# Mutations of a helical minibinder against Stage V sporulation protein T

Target, Stage V sporulation protein T from Oscillospiraceae: MGDLSDFAGQLCESIYKNTGHLAAISDRDTVIALSGGHRRELGDKRVSNALEQLMEQRKSYRYAPGGQPVPVVDGSDHHTVGVAAPILAEGDVLGSVVLVTQADEPPLSEDDQKLAQTIASFLGRQMES

Starting minibinder, 94 residues: SEEEIEKEIKKLKNKLKFMKQFLEFLKELLKEVEELLEKLKDDEEKEEIKEKLKIIKSYVKVFIDLVEAYIKYLKRKIKELKIELKKKKKKKKN

The site is mostly helical. Target residues Phe7, Leu11, Ile15, Leu115, Ile119 and Phe122 form a nonpolar surface bordered by Ser14, Asn18 and Gln126, with Asp3 and Asp6 at one end and Asp111 and Asp112 at the other. The binder engages it mainly through helix 2, which carries every mutated position except 11 and 15 in helix 1.

All structures and outcomes described here come from computation, not from measurement. Each trial mutates the reference, meaning the best binder so far, and is compared with it.

## Trial 1: Phe63Leu + Tyr73Leu

In the starting binder, Phe63 rests against target Thr118, Ile119 and Phe122, while Tyr73 contacts target Asp6 and hydrogen-bonds to Asp3. The variant is inferior by the score and is discarded. Leu63 only grazes target Thr118, and Leu73 meets Asp3 without the hydrogen bond. Either loss could outweigh the contacts gained elsewhere.

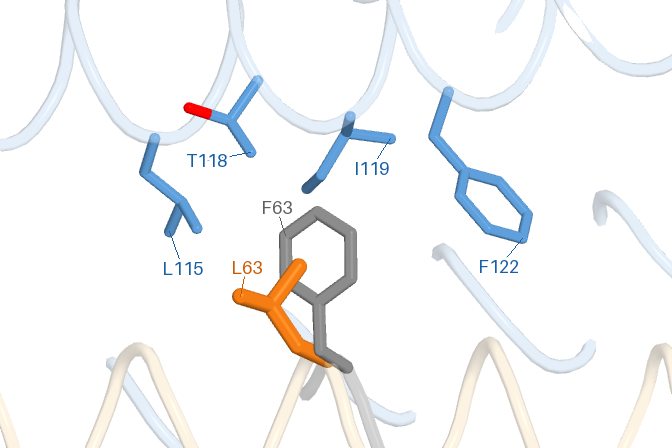
Phe63Leu beside target Leu115, Thr118, Ile119 and Phe122, with the old side chain gray, the new one orange and target residues blue. Only one of the repeated predictions is pictured each time, with dashes for its possible hydrogen bonds; the description keeps to bonds found in a majority of the models.

## Trial 2: Lys15Met + Leu66Lys

Binder Lys15 hydrogen-bonds to the backbone of target Gln126, and Leu66 sits among target Phe7, Leu11 and Phe122. By the score, this pair is far inferior, and the reference stands. No reliable binding geometry is predicted. Burying a charge among nonpolar residues is a likely cause, although Lys15Met may contribute.

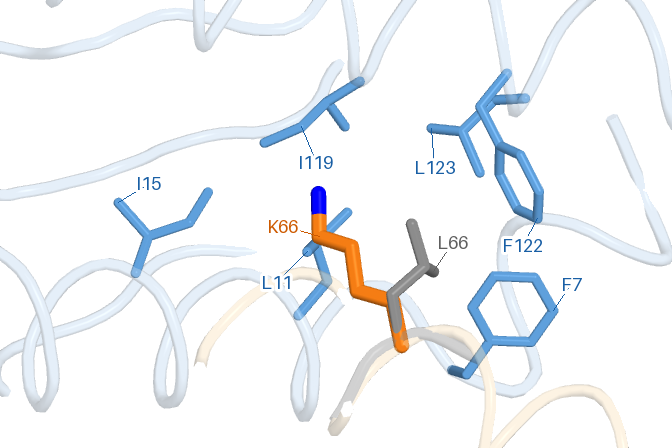
Leu66Lys, overlaid on the reference pose, with target Phe7, Leu11, Ile119 and Phe122.

## Trial 3: Val67Met + Ala69Leu

Binder Val67 scarcely reaches target Phe122, and Ala69 is in marginal contact with target Phe7 and Gln10. The variant is superior by the score and becomes the reference. Met67 now lies against target Phe122, and Leu69 against Phe7, Gln10 and Leu11. Binder Phe63 exchanges target Phe122 for Leu115, while binder Tyr70 gains Phe122. The longer side chains probably fill vacant nonpolar space, though their contributions cannot be separated.

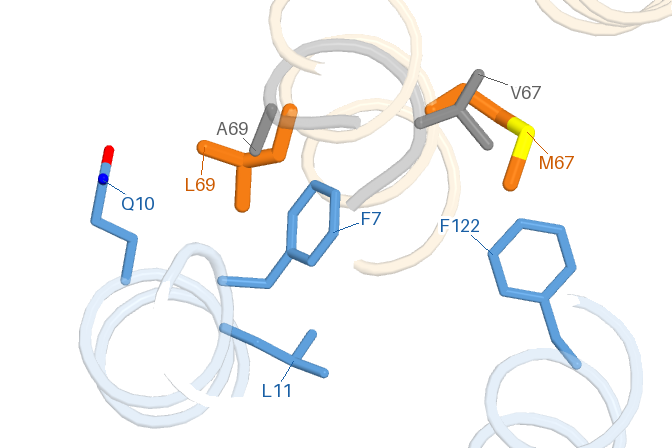
Val67Met + Ala69Leu with target Phe7, Gln10, Leu11 and Phe122.

## Trial 4: Tyr59Met + Phe63Ala

Binder Tyr59 contacts target Thr19 and Leu115 and hydrogen-bonds to Asp111 and Asp112; Phe63 covers target Leu115, Thr118 and Ile119. The result is inferior by the score and is not kept. Met59 retains only target Leu115, and Ala63 has no lasting contact. Reduced burial and lost hydrogen bonds may both matter.

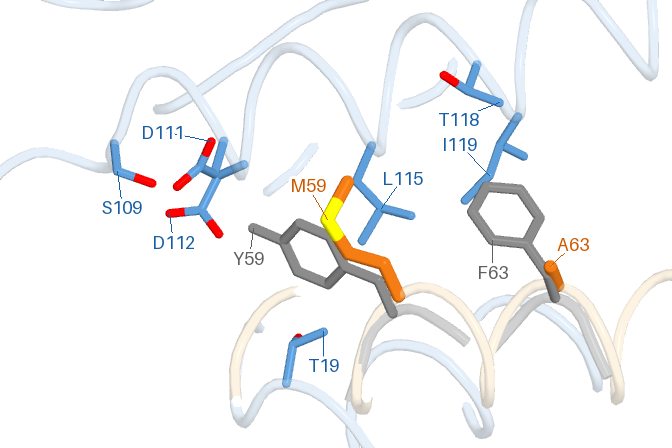
Tyr59Met + Phe63Ala with target Thr19, Asp111, Asp112, Leu115 and Ile119.

## Trial 5: Lys15Leu + Leu69Phe

Binder Lys15 now only brushes target Gln126, whereas Leu69 fits against target Phe7, Gln10 and Leu11. Inferior by the score, the variant is set aside. Leu15 remains peripheral, Phe69 misses target Leu11, and binder Tyr70 and Tyr73 lose target Phe7. A rigid ring may fit this space less well than branched leucine.

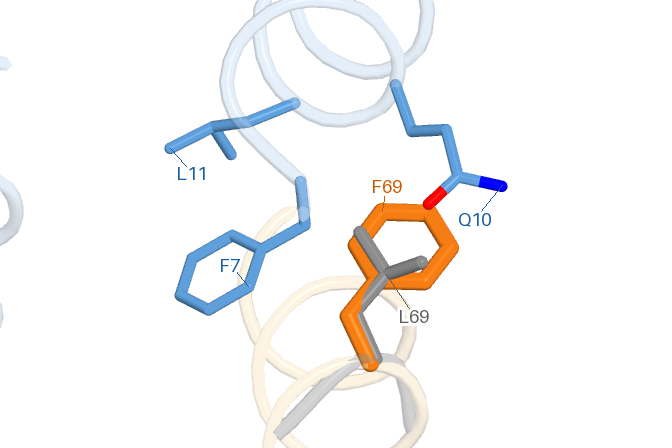
Leu69Phe beside target Phe7, Gln10 and Leu11.

## Trial 6: Tyr59Lys + Leu66Gly

Binder Tyr59 hydrogen-bonds to target Asp111 and Asp112, and Leu66 contacts target Leu11 and Phe122. The reference is retained, as the variant is far inferior by the score. Its placement on the target is uncertain. Glycine would leave a cavity and destabilize the helix, possibly compounding the loss of the tyrosine.

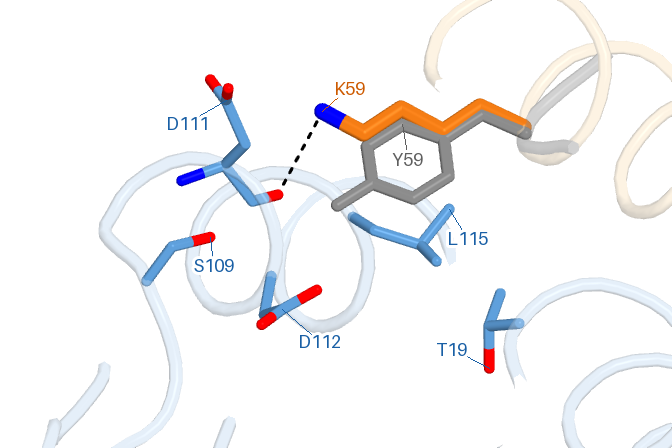
Tyr59Lys with target Thr19, Asp111, Asp112 and Leu115.

## Trial 7: Asp65Tyr + Arg76Asn

Binder Asp65 hydrogen-bonds to target Ser14 and Asn18, and Arg76 forms a salt bridge with target Asp6. This combination proves far inferior by the score and is dropped. No dependable complex emerges. A bulky tyrosine probably cannot reproduce the short polar contacts of aspartate, and asparagine cannot form the salt bridge.

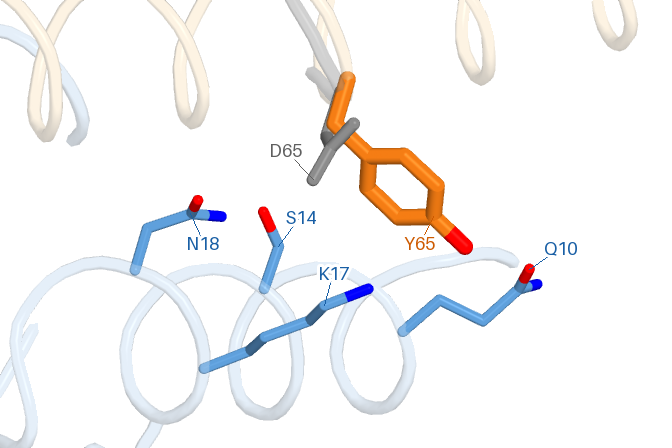
Asp65Tyr beside target Gln10, Ser14, Lys17 and Asn18.

## Trial 8: Asp65Asn + Tyr70His

Binder Asp65 links target Ser14 and Asn18, while Tyr70 contacts target Phe7 and Phe122 and hydrogen-bonds to Gln126. The variant is far inferior by the score, leaving the reference in place. Its binding mode is unresolved. Asparagine preserves size, so the charge at position 65 may matter, but the smaller, more polar ring at 70 could equally be responsible.

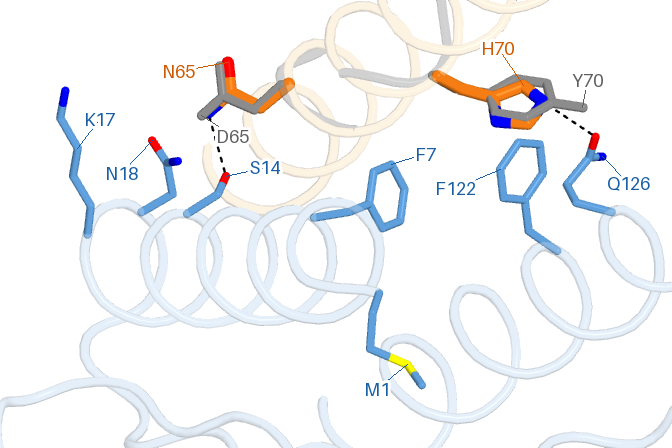
Asp65Asn + Tyr70His with target Phe7, Ser14, Asn18, Phe122 and Gln126.

## Trial 9: Tyr59Trp + Val62Thr

Binder Tyr59 reaches target Thr19, Asp111, Asp112 and Leu115, and Val62 nestles against target Ile15 and Asn18. By the score the pair is far inferior, and it is rejected. Trp59 lies along target Asp111, Lys114 and Leu115 without hydrogen bonds, Thr62 makes only glancing contacts, and binder Ser58 loses its bond to target Asn18. Excess bulk at 59 or a hydroxyl facing nonpolar surface at 62 could explain this.

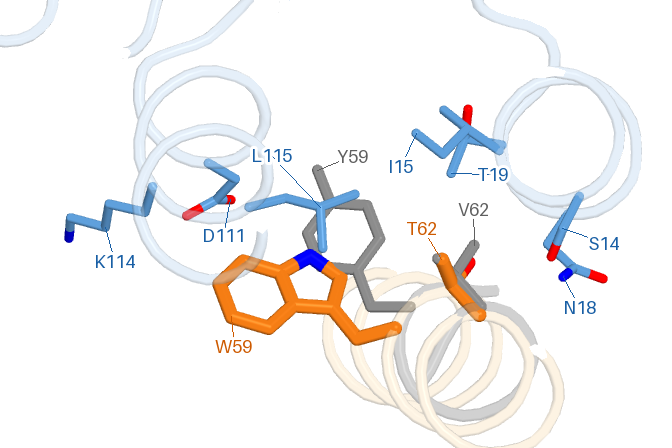
Tyr59Trp + Val62Thr with target Ile15, Asn18, Asp111, Lys114 and Leu115.

## Trial 10: Ser58Ile + Val62Ile

Binder Ser58 hydrogen-bonds to the backbone of target Asn18, and Val62 touches target Ile15 and Asn18. The score is essentially unchanged, so the reference stays. Ile58 leans on target Asn18 and Ile62 adds Leu115, but binder Tyr59 loses target Thr19 and its bond to the Asp112 backbone. Added nonpolar contact may roughly offset these losses.

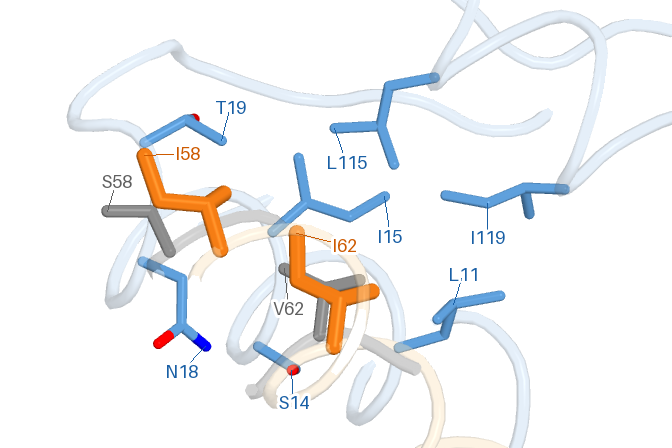
Ser58Ile + Val62Ile with target Ile15, Asn18, Thr19 and Leu115.

## Trial 11: Lys52Arg + Arg76His

Binder Lys52 and Arg76 form salt bridges with target Asp111 and Asp6, respectively. The variant is comparable by the score and is not adopted. Arg52 preserves its bridge, whereas His76 has no persistent partner. The bridge from position 76 therefore appears dispensable, unless Arg52 compensates for it.

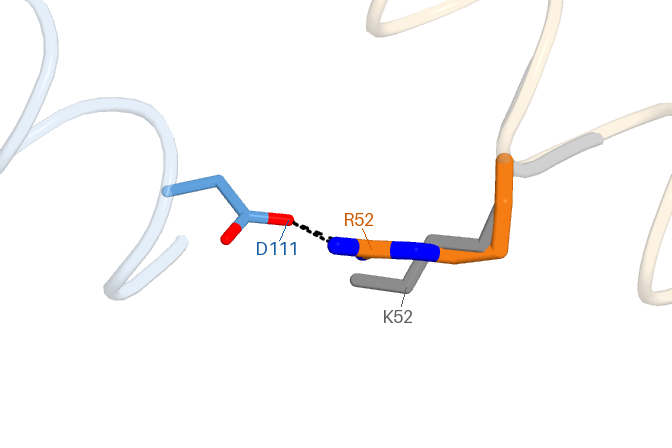
Lys52Arg beside target Asp111.

## Trial 12: Lys15Arg + Phe63Glu

Binder Lys15 skims target Gln126, and Phe63 lies over target Leu115, Thr118 and Ile119. Far inferior by the score, this variant is discarded. Arg15 lightly touches target Gln126 and Ser129, and Glu63 makes no stable contact. A carboxylate facing a largely nonpolar patch is the more plausible cause.

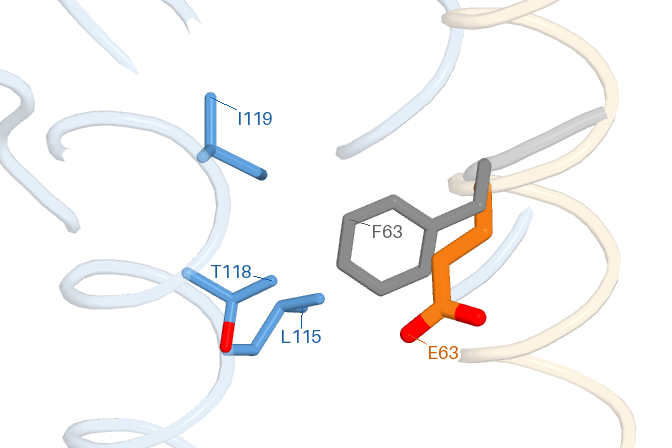
Phe63Glu with target Leu115, Thr118 and Ile119.

## Trial 13: Leu66Glu + Tyr70Leu

Binder Leu66 contacts target Leu11 and Phe122, and Tyr70 spans target Phe7, Phe122 and Gln126. The outcome is far inferior by the score, and neither mutation is kept. The binder cannot be placed reliably. Glutamate would be costly to bury, and leucine cannot replace the tyrosine's hydrogen bond.

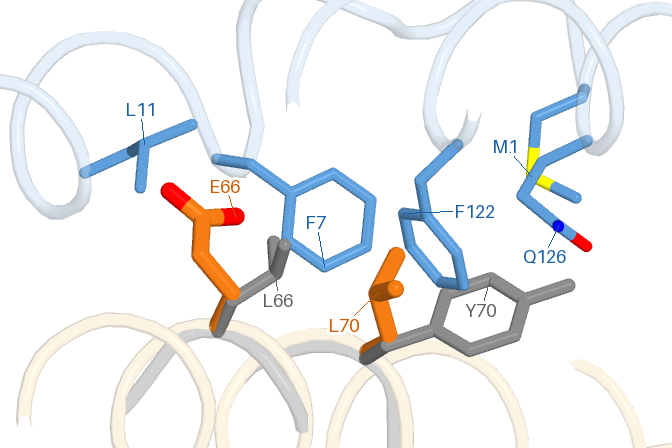
Leu66Glu + Tyr70Leu, overlaid on the reference pose, with target Phe7, Leu11, Phe122 and Gln126.

## Trial 14: Lys11Pro + Leu66Met

Binder Lys11 just reaches target Ser129, and Leu66 rests on target Leu11 and Phe122. The variant is about level with the reference by the score and does not replace it. Pro11 has no regular contact. Met66 keeps the leucine's partners and adds target Ile119, which binder Phe63 loses. Methionine probably serves because it is nonpolar and similar in size; proline, usually disruptive in helices, shows no net cost.

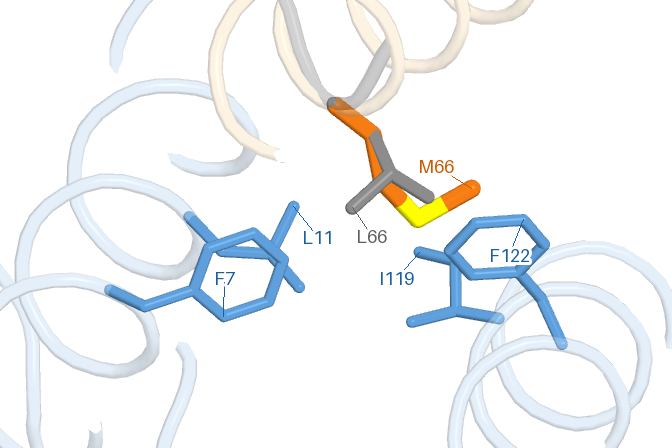
Leu66Met among target Phe7, Leu11, Ile119 and Phe122.

## Trial 15: Leu69Lys + Tyr70Val

Binder Leu69 meets target Phe7, Gln10 and Leu11, and Tyr70 meets target Phe7, Phe122 and Gln126. The pair is far inferior by the score, so the reference holds. No trustworthy arrangement is predicted. A charge at 69 and a short side chain at 70 would both be expected to erode packing around target Phe7.

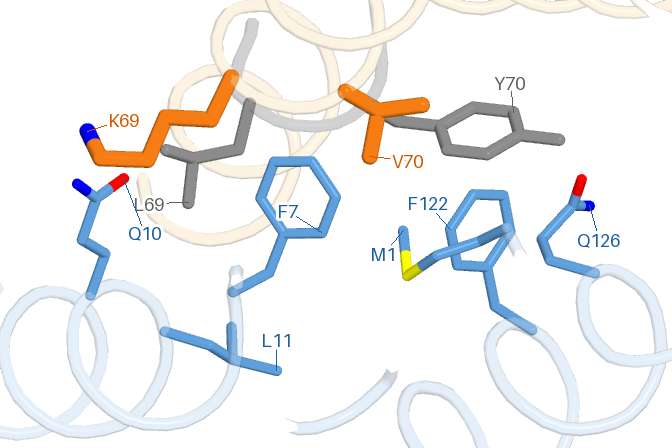
Leu69Lys + Tyr70Val with target Phe7, Gln10, Leu11, Phe122 and Gln126.

## Trial 16: Leu66Asp + Leu69Trp

Binder Leu66 and Leu69 share target Leu11, the former also touching Phe122 and the latter Phe7 and Gln10. By the score, the variant is far inferior and is dropped. Its orientation remains undefined. Likely reasons are a buried charge at 66 and crowding by the large indole at 69.

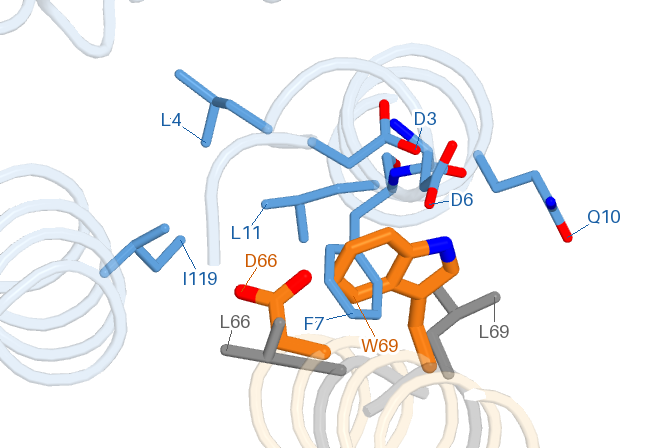
Leu66Asp + Leu69Trp, overlaid on the reference pose, with target Phe7, Gln10, Leu11 and Ile119.

## Trial 17: Lys52Gln + Tyr59Lys

Binder Lys52 pairs with target Asp111, and Tyr59 hydrogen-bonds to target Asp111 and Asp112. The variant is inferior by the score and is not retained. Gln52 disengages, while Lys59 takes over the salt bridge and touches target Leu115, apparently without making up for the lost interactions. The milder decline than in trial 6, which shares Tyr59Lys, suggests that Leu66Gly carries much of the cost there.

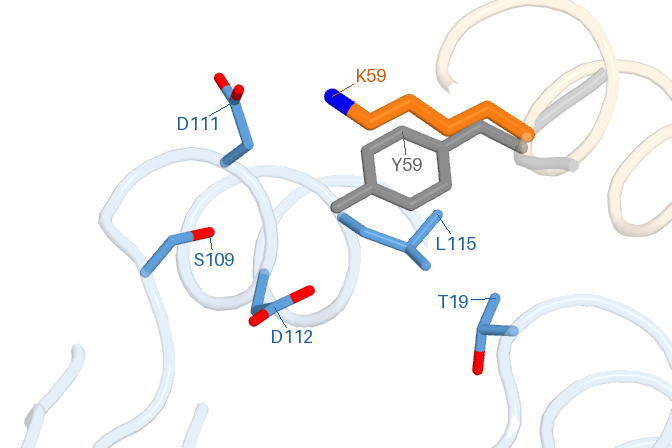
Tyr59Lys beside target Thr19, Asp111, Asp112 and Leu115.

## Trial 18: Tyr59His + Phe63Leu

Binder Tyr59 engages target Thr19, Asp111, Asp112 and Leu115, and Phe63 engages target Leu115, Thr118 and Ile119. Superior by the score, this variant becomes the reference. His59 sits against target Asp111 and Leu115 without hydrogen bonds, and Leu63 touches its patch only lightly. Binder Ile55 gains target Asp111 and binder Leu66 gains target Phe7, which binder Tyr70 and Tyr73 lose. The contacts do not clearly explain the gain. Phe63Leu also occurs in the inferior variant of trial 1, so it cannot be credited alone.

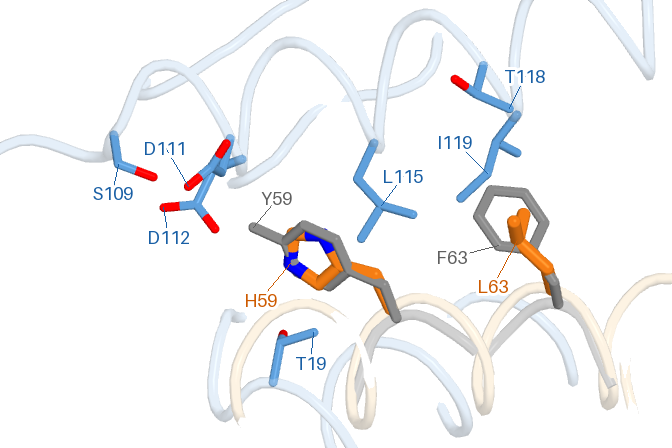
Tyr59His + Phe63Leu with target Asp111, Asp112, Leu115, Thr118 and Ile119.

## Trial 19: Leu66Ala + Arg76Thr

Binder Leu66 now contacts target Phe7, Leu11, Ile119 and Phe122, and Arg76 forms a salt bridge with target Asp3. The result is far inferior by the score and is rejected. Ala66 hardly reaches the target, Thr76 is disengaged, and binder Met19 and Leu69 lose target Phe122 and Leu11, respectively. Because trial 11 tolerates replacing Arg76, a cavity at 66 is the likelier cause.

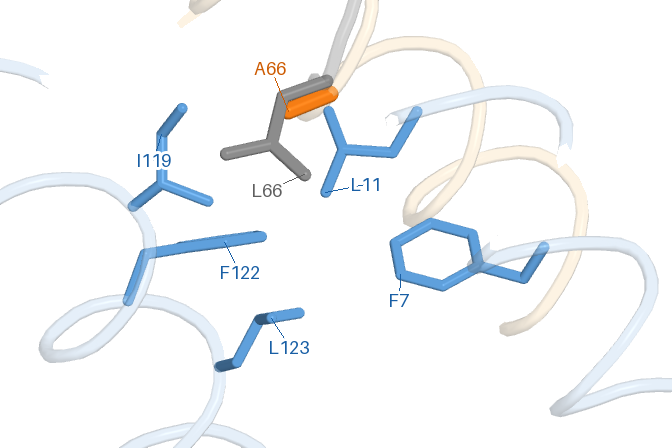
Leu66Ala among target Phe7, Leu11, Ile119, Phe122 and Leu123.

## The design with Tyr59His + Phe63Leu + Val67Met + Ala69Leu

The best design combines the mutations of trials 3 and 18. It is far superior to the start by the score, and its interface is predicted with confidence.

Final sequence: SEEEIEKEIKKLKNKLKFMKQFLEFLKELLKEVEELLEKLKDDEEKEEIKEKLKIIKSHVKVLIDLMELYIKYLKRKIKELKIELKKKKKKKKN

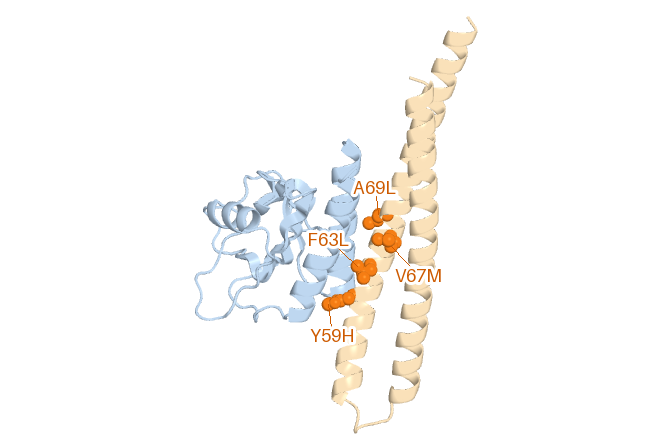
The whole final complex, with the target pale blue, the binder pale orange and side chains that differ from the start as orange spheres.

## What the predictions favor

The predictions favor a helix that covers target Phe7, Leu11, Ile119 and Phe122 with medium-sized nonpolar side chains: leucine or methionine at binder position 66, and methionine at 67 together with leucine at 69. Valine or isoleucine at 62 suits target Ile15. At the edge, they favor keeping binder Asp65 for target Ser14 and Asn18, and binder Tyr70 for target Phe122 and Gln126.

Near target Asp111 and Leu115, the preferred binder combination is His59 with Leu63, alongside lysine or arginine at 52. Binder positions 58 and 76 appear more permissive.

Because every mutation comes paired with another, preferences at single positions remain inferences. The predictions disfavor charge at binder positions 63, 66 and 69, very small residues at 63 or 66, aromatic rings at 69, and tryptophan at 59 combined with threonine at 62.